A binder for bacterial holo-[acyl-carrier-protein] synthase faced a mixed chemical problem. The site combined aromatic and aliphatic side chains, which favor burial, with charged groups that give up water only at a cost. All structures and outcomes described here came from computation, not from experiment.

Target sequence: MSKIIGVGTDIVEVGRVLKSCEKHSFLNKYYTEAERELIKRRKSCAATNFAGKEAVAKAFGTGFLNCMPEDIEILRDEKGKPYVNLSEKAEKIVKEKGITKIHISLSDTDKLAMAYAVAEGD

Starting minibinder, 89 residues: ESEKEKTIYSIFKWAGANEKIADKLMAAILASAEKGDASKVMAKLYEVLLNAAKEEGSGIDEDDAEDIYLFLPFFSDYIEAFVRNYKNQ

In silico complex, binder last:
Amino acid sequence: MSKIIGVGTDIVEVGRVLKSCEKHSFLNKYYTEAERELIKRRKSCAATNFAGKEAVAKAFGTGFLNCMPEDIEILRDEKGKPYVNLSEKAEKIVKEKGITKIHISLSDTDKLAMAYAVAEGD
Amino acid sequence: ESEKEKTIYSIFKWAGANEKIADKLMAAILASAEKGDASKVMAKLYEVLLNAAKEEGSGIDEDDAEDIYLFLPFFSDYIEAFVRNYKNQ
Repeated sequence: MSKIIGVGTDIVEVGRVLKSCEKHSFLNKYYTEAERELIKRRKSCAATNFAGKEAVAKAFGTGFLNCMPEDIEILRDEKGKPYVNLSEKAEKIVKEKGITKIHISLSDTDKLAMAYAVAEGD
Repeated sequence: ESEKEKTIYSIFKWAGANEKIADKLMAAILASAEKGDASKVMAKLYEVLLNAAKEEGSGIDEDDAEDIYLFLPFFSDYIEAFVRNYKNQ
């Protein structure tokens, strides 16, 4: 029987994220290679993925410090639905917290990107 | 100096702060921690970044400060917990 371990939400200004992503150093620090390829095809994903990473980190709660933004990879399936991949480092941390599944929902306008994350587990 | 303080300091450096700015950010955190008031610590960090972006000789500009600002919420829960629990260590 699963239960909700945590929830998180985040809202960011699209223009601010896209401006920071003009710097290769920011883009490389915050996003995986697969995410950067996604952003090349659809730049708005930089902002929604940014919000998504912060929402997921909040769903993990306090004391979850060993997880950097690139450890929380957010991609799209063939139907465009977002999903979360965690690095091996992040997987160990969430396993210790009993988290077995992370759900994510992303939304945006011209100006704002929003994410909602639910961490469920045993 | 605790391991948690060293960790927060290294996060500021990772996010792009120079030593001067990282010192100011850490000083603001410790001031909030001494007062036991976590409710305003993130706003105080933003003020430090904005003032540094406008200050002569700070070593960061407005774009640098913006990158750090965007990053900080990723660790906001950790920073706030540090402030709340500082006197219970």

Each step was compared with the current lead, initially this starting design. All substitutions were in the binder, and target residues are marked as such.

## Step 1: Asp64 and Phe74

For asparagine in place of Asp64 with leucine in place of Phe74, the model expected binding to fall. Both positions lay in helix 4, the main contact helix. Asp64 had only grazed target Lys23, whereas Phe74 had nestled among target Lys53, Glu54, Ala57, Met68, Pro69 and Ile72. The variant could not be placed reliably, so its contacts offered no explanation, and it was set aside.

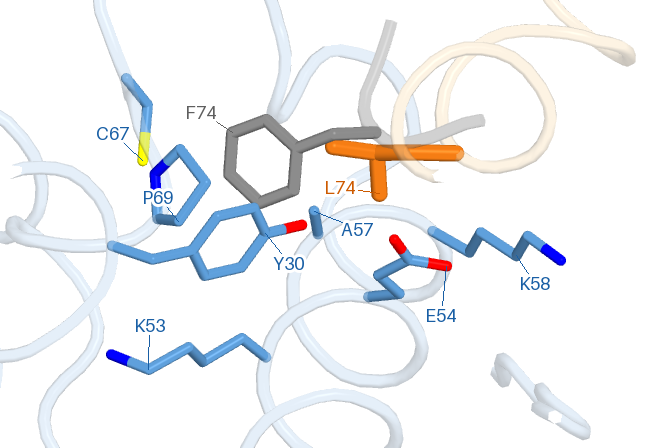
Leucine (orange) in place of Phe74 (gray), with target residues including Glu54, Ala57 and Pro69 in blue. In every panel, a dashed line is a polar contact in that particular model; the text follows the consensus of the predictions, so the two can differ.

## Step 2: Phe71

Leucine in place of Phe71 was predicted to be highly beneficial for binding. The ring, on helix 4, had rested against target Tyr30 and Pro69; leucine lay against target Phe26 and Tyr30. Asp64 gained a salt bridge to target Lys23, and Phe74 a backbone hydrogen bond to target Glu54, suggesting that the smaller hydrophobe let the helix seat better. This variant became the current lead.

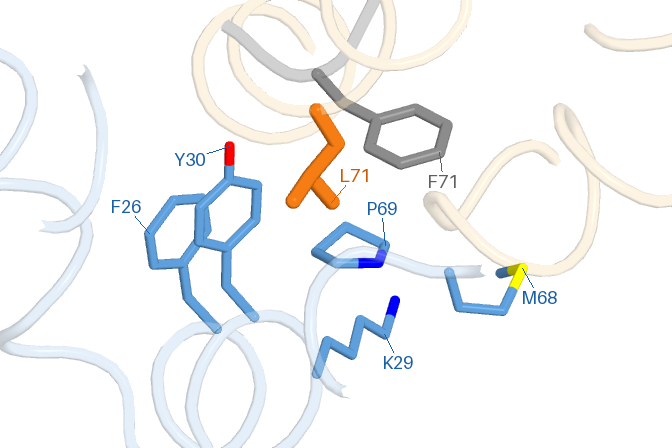
Leucine in place of Phe71, with target Phe26, Tyr30 and Pro69.

## Step 3: Gly16 and Phe74

With leucine in place of Gly16 and tryptophan in place of Phe74, the model indicated, binding would probably be severely compromised. Loop residue 16 lost its faint contact with target Lys29. Tryptophan kept the packing partners of Phe74 and hydrogen-bonded to the backbone of target Cys67, but salt bridges to target Lys19 and Lys23 disappeared. The larger ring may have shifted the helix, or the loop may have needed glycine's flexibility. Neither substitution was kept.

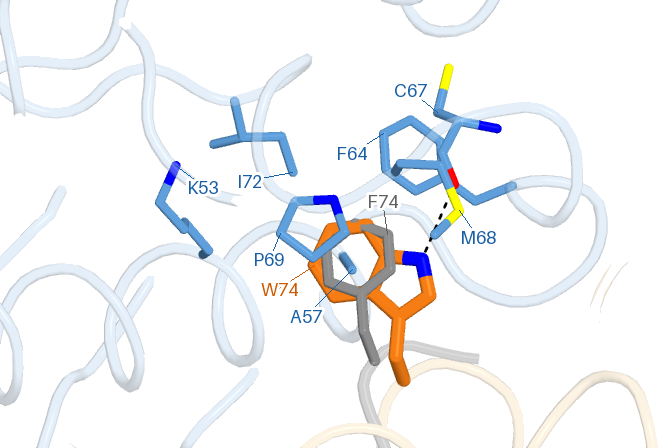
Tryptophan in place of Phe74, with target Phe64, Cys67 and Met68.

## Step 4: Tyr78

With phenylalanine in place of Tyr78, modelled engagement of the target persisted essentially unchanged. This helix 4 tyrosine had brushed target Leu65 and Asn66, and without its hydroxyl the ring packed against that leucine. The hydroxyl appeared dispensable, but tyrosine stayed.

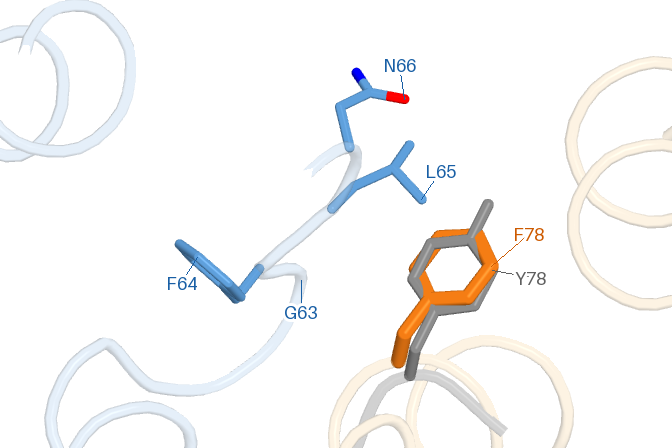
Phenylalanine in place of Tyr78, with target Leu65 and Asn66.

## Step 5: Asp67

When alanine was introduced in place of Asp67, predicted binding improved. From helix 4, aspartate had hydrogen-bonded to target Ser20, paired with target Lys23 and pressed against target Phe26. Alanine only skimmed these residues, while Leu71 gained contact with target Lys29. Possibly the polar bonds had not repaid the cost of desolvating a carboxylate beside an aromatic ring. Alanine was carried forward.

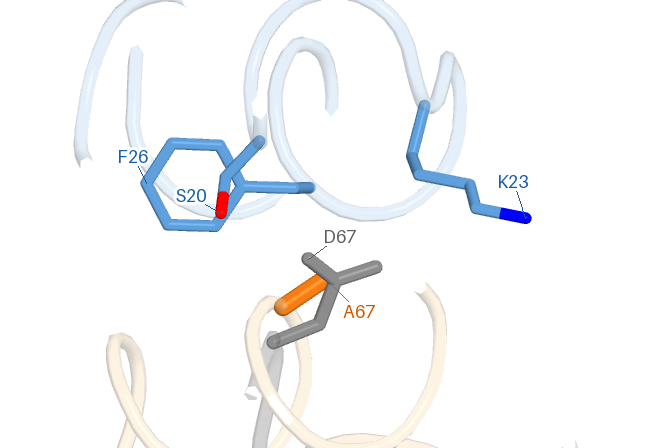
Alanine in place of Asp67, with target Ser20, Lys23 and Phe26.

## Step 6: Asp64 and Leu71

For glutamine in place of Asp64 with aspartate in place of Leu71, the model expected binding to fall sharply. Position 64 lost its salt bridge to target Lys23. Asp71 formed one with target Lys29 and still touched target Tyr30, but left target Phe26. A charge probably suited this aromatic patch poorly, although the two effects could not be separated. The current lead stood.

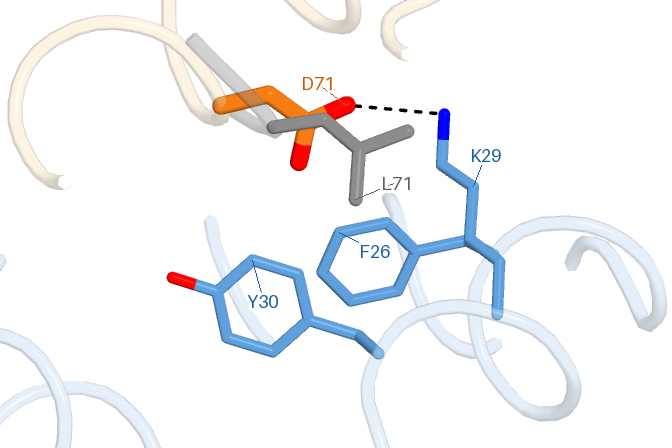
Aspartate in place of Leu71, with target Phe26, Lys29 and Tyr30.

## Step 7: Glu1 and Pro73

As far as predicted binding went, methionine in place of Glu1 with threonine in place of Pro73 was beneficial. The terminal residue made no lasting target contact in either form. Proline had scarcely reached target Glu54, whereas threonine hydrogen-bonded to it, and Ala67 settled against target Phe26. The new bond and a restored backbone amide hydrogen in helix 4 were plausible causes, though neither substitution was tested alone. Both were kept.

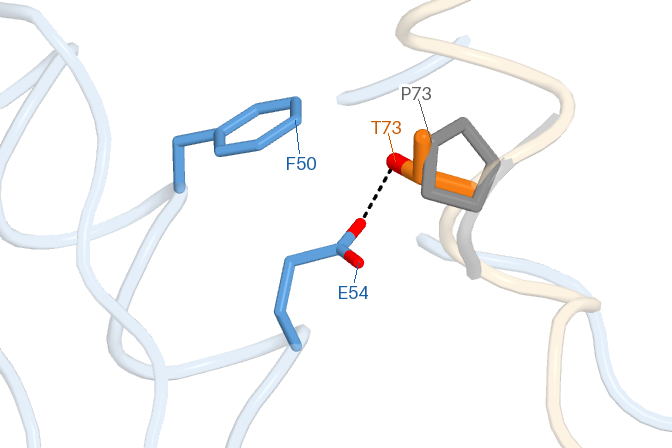
Threonine in place of Pro73, with target Phe50 and Glu54.

## Step 8: Phe74

If alanine stood in place of Phe74, binding would be expected to suffer greatly. The ring had touched target Tyr30, Ala57, Phe64, Met68, Pro69 and Ile72; the methyl group reached only target Phe64. Thr73 also lost its hydrogen bond. Truncation probably left a hydrophobic pocket unfilled, and phenylalanine was retained.

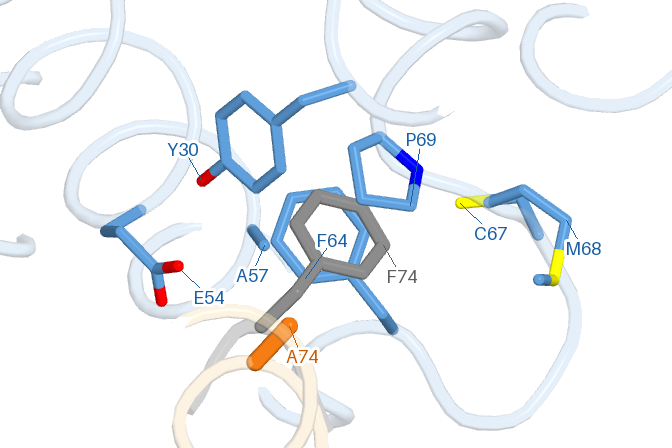
Alanine in place of Phe74, with target Tyr30, Ala57 and Phe64.

## Step 9: Asp77

The variant with proline in place of Asp77 was predicted to engage the target much as before. Aspartate had lightly touched target Lys58, Gly61 and Thr62, and proline packed against the lysine. Added packing may have offset any strain in helix 4. The current lead was unchanged.

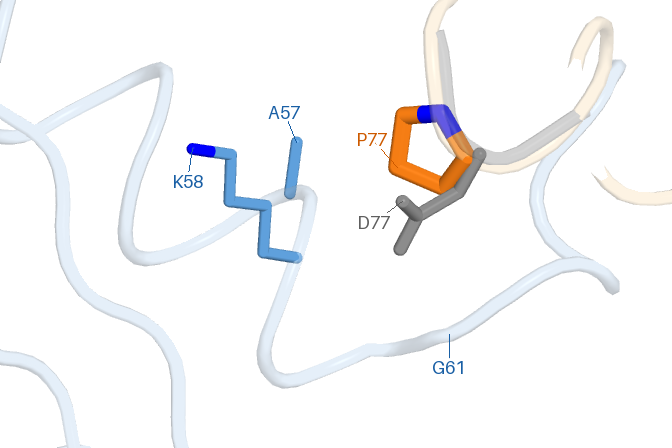
Proline in place of Asp77, with target Ala57, Lys58 and Gly61.

## Step 10: Ala81

Introducing serine in place of Ala81 left computed binding essentially unchanged. Both small side chains, late in helix 4, rested on target Thr62, and the hydroxyl found no hydrogen-bond partner on the target. Alanine stayed.

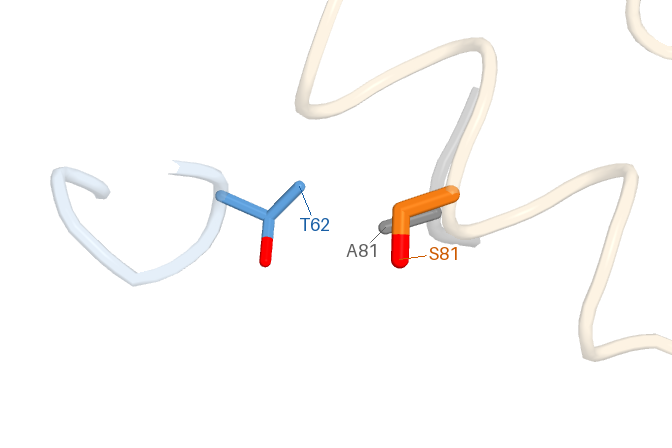
Serine in place of Ala81, with target Thr62.

## Step 11: Phe75

For tyrosine in place of Phe75, the model expected binding to hold. This helix 4 ring exchanged packing on target Met68 for target Leu65 and hydrogen-bonded to the backbone of target Cys67. The trade appeared even and was not adopted.

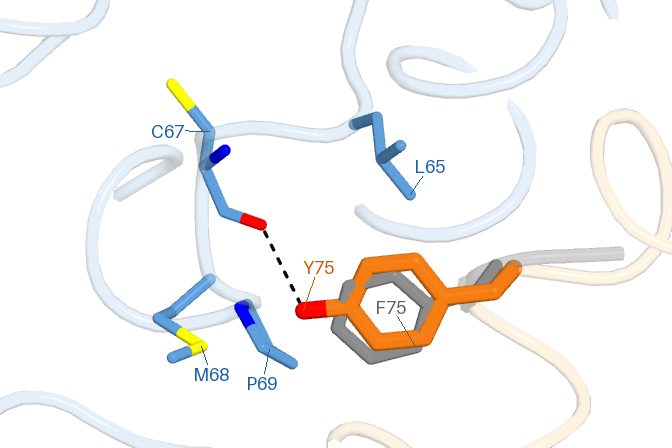
Tyrosine in place of Phe75, with target Leu65, Cys67 and Met68.

## Step 12: Asp64

Glutamate in place of Asp64 was neutral for predicted binding. The longer side chain still lay against target Lys23 but no longer formed the salt bridge, which suggested that this ion pair contributed little. Aspartate remained.

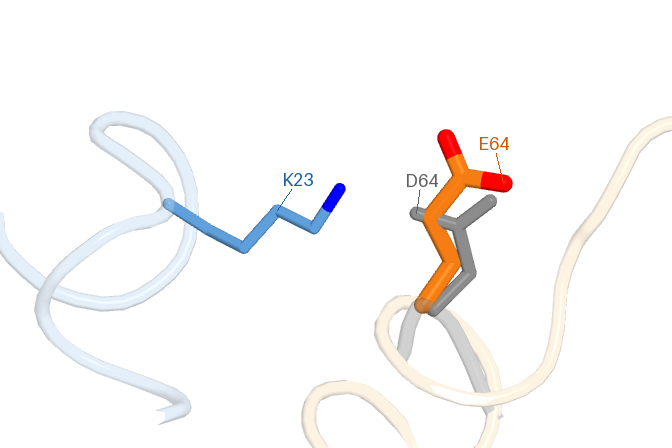
Glutamate in place of Asp64, with target Lys23.

## Step 13: Glu66

With aspartate in place of Glu66, modelled binding was practically untouched. The shorter acid on helix 4 kept the salt bridge to target Arg16 but lost its packing there, while binder Tyr46 gained a hydrogen bond to that arginine. Either length seemed adequate, and glutamate stayed.

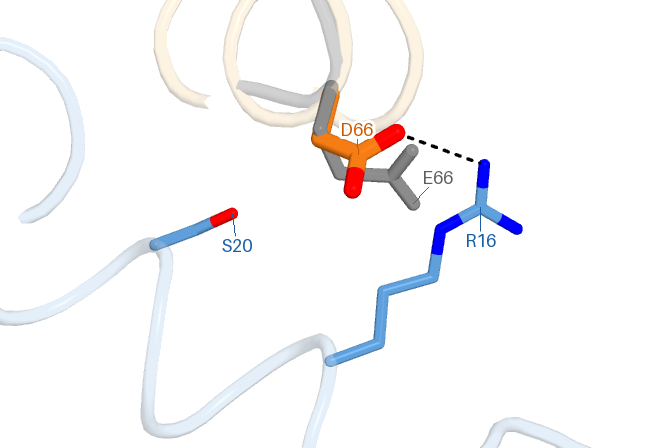
Aspartate in place of Glu66, with target Arg16 and Ser20.

## Step 14: Tyr46

With glutamate in place of Tyr46, predicted engagement persisted at about the same level. A glancing contact from helix 3 to target Arg16 became a salt bridge. Binder Glu66 already paired with that arginine, perhaps leaving little for another acid to add. The substitution was not kept.

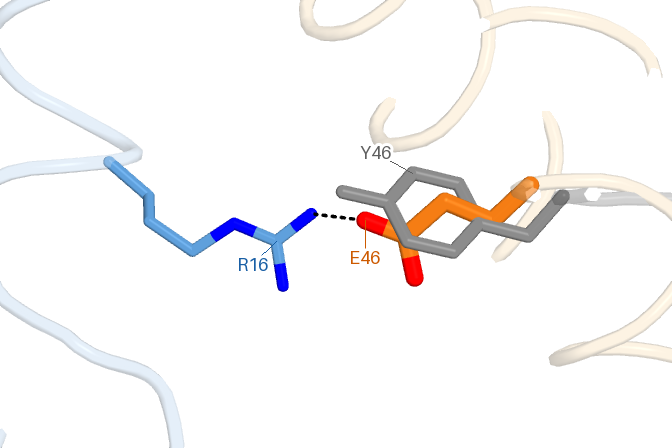
Glutamate in place of Tyr46, with target Arg16.

## Step 15: Leu71 and Tyr78

When lysine in place of Leu71 and phenylalanine in place of Tyr78 were introduced, predicted binding weakened. Lysine kept contact with target Phe26 but lost target Lys29 and Tyr30, while ring 78 moved from target Leu65 to target Phe64. Phe78 had been neutral in an earlier lead, so the likelier cause was the charge at position 71. Both were dropped.

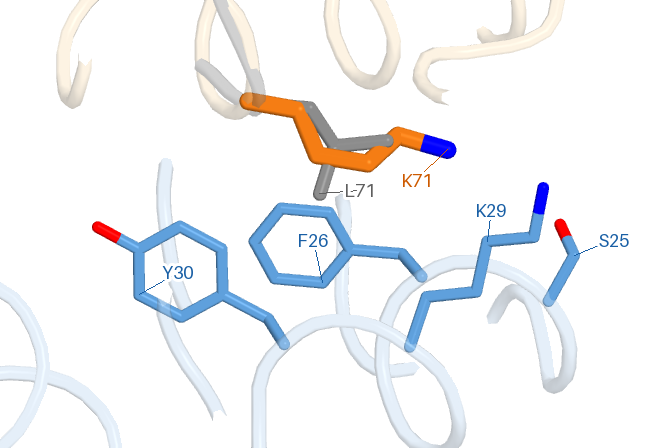
Lysine in place of Leu71, with target Phe26, Lys29 and Tyr30.

## Step 16: Phe74

For isoleucine in place of Phe74, the model expected binding to fall steeply. Isoleucine packed against target Phe50 and Glu54 but lost target Ala57, Met68 and Ile72, and the Thr73 hydrogen bond disappeared. Hydrophobicity alone apparently could not replace the ring's shape and reach, and phenylalanine stayed.

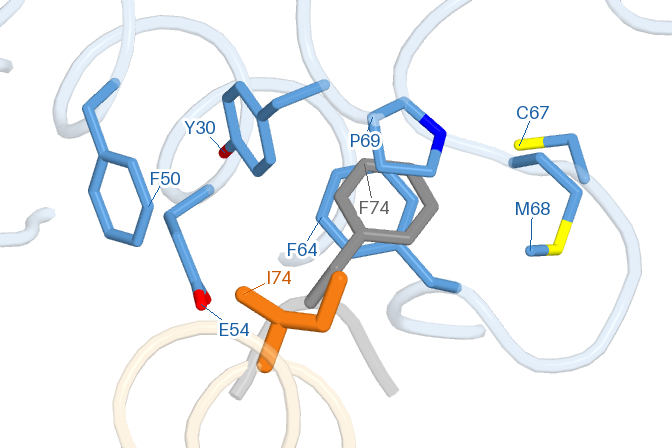
Isoleucine in place of Phe74, with target Tyr30, Phe50 and Met68.

## The resulting design

The best design was the lead from step 7, predicted to bind far better than the start. It carried methionine in place of Glu1, alanine in place of Asp67, leucine in place of Phe71 and threonine in place of Pro73.

Final sequence: MSEKEKTIYSIFKWAGANEKIADKLMAAILASAEKGDASKVMAKLYEVLLNAAKEEGSGIDEDDAEAIYLLLTFFSDYIEAFVRNYKNQ

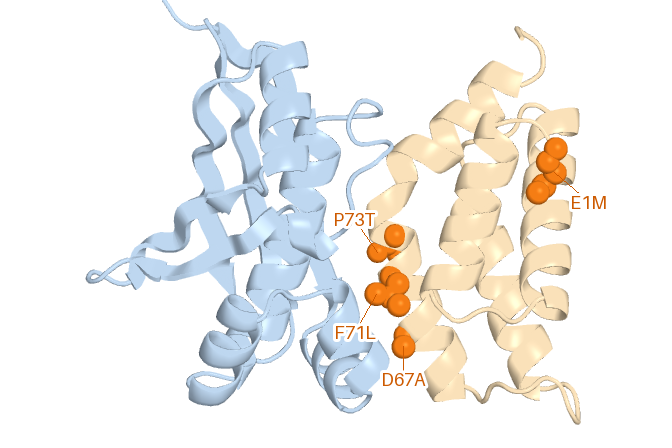
The final complex, with the target pale blue, the binder pale orange and side chains that differ from the start as orange spheres.

The predictions favored a hydrophobic face on binder helix 4: phenylalanine at 74 in the pocket around target Ala57, Met68 and Ile72, leucine at 71 against target Phe26 and Tyr30, and small, uncharged alanine at 67. Threonine at 73, bonded to target Glu54, probably helped. Binder Trp14 and Leu70 also packed broadly but were never varied.

Binder positions 46, 64, 66, 75, 77, 78 and 81 tolerated the single substitutions tried, and extra polar bonds there brought no predicted gain. The variants to avoid, by these predictions, were those that replaced Phe74 with a smaller, branched or bulkier residue or put a charge at 71, although the evidence on bulk and charge came only from paired substitutions.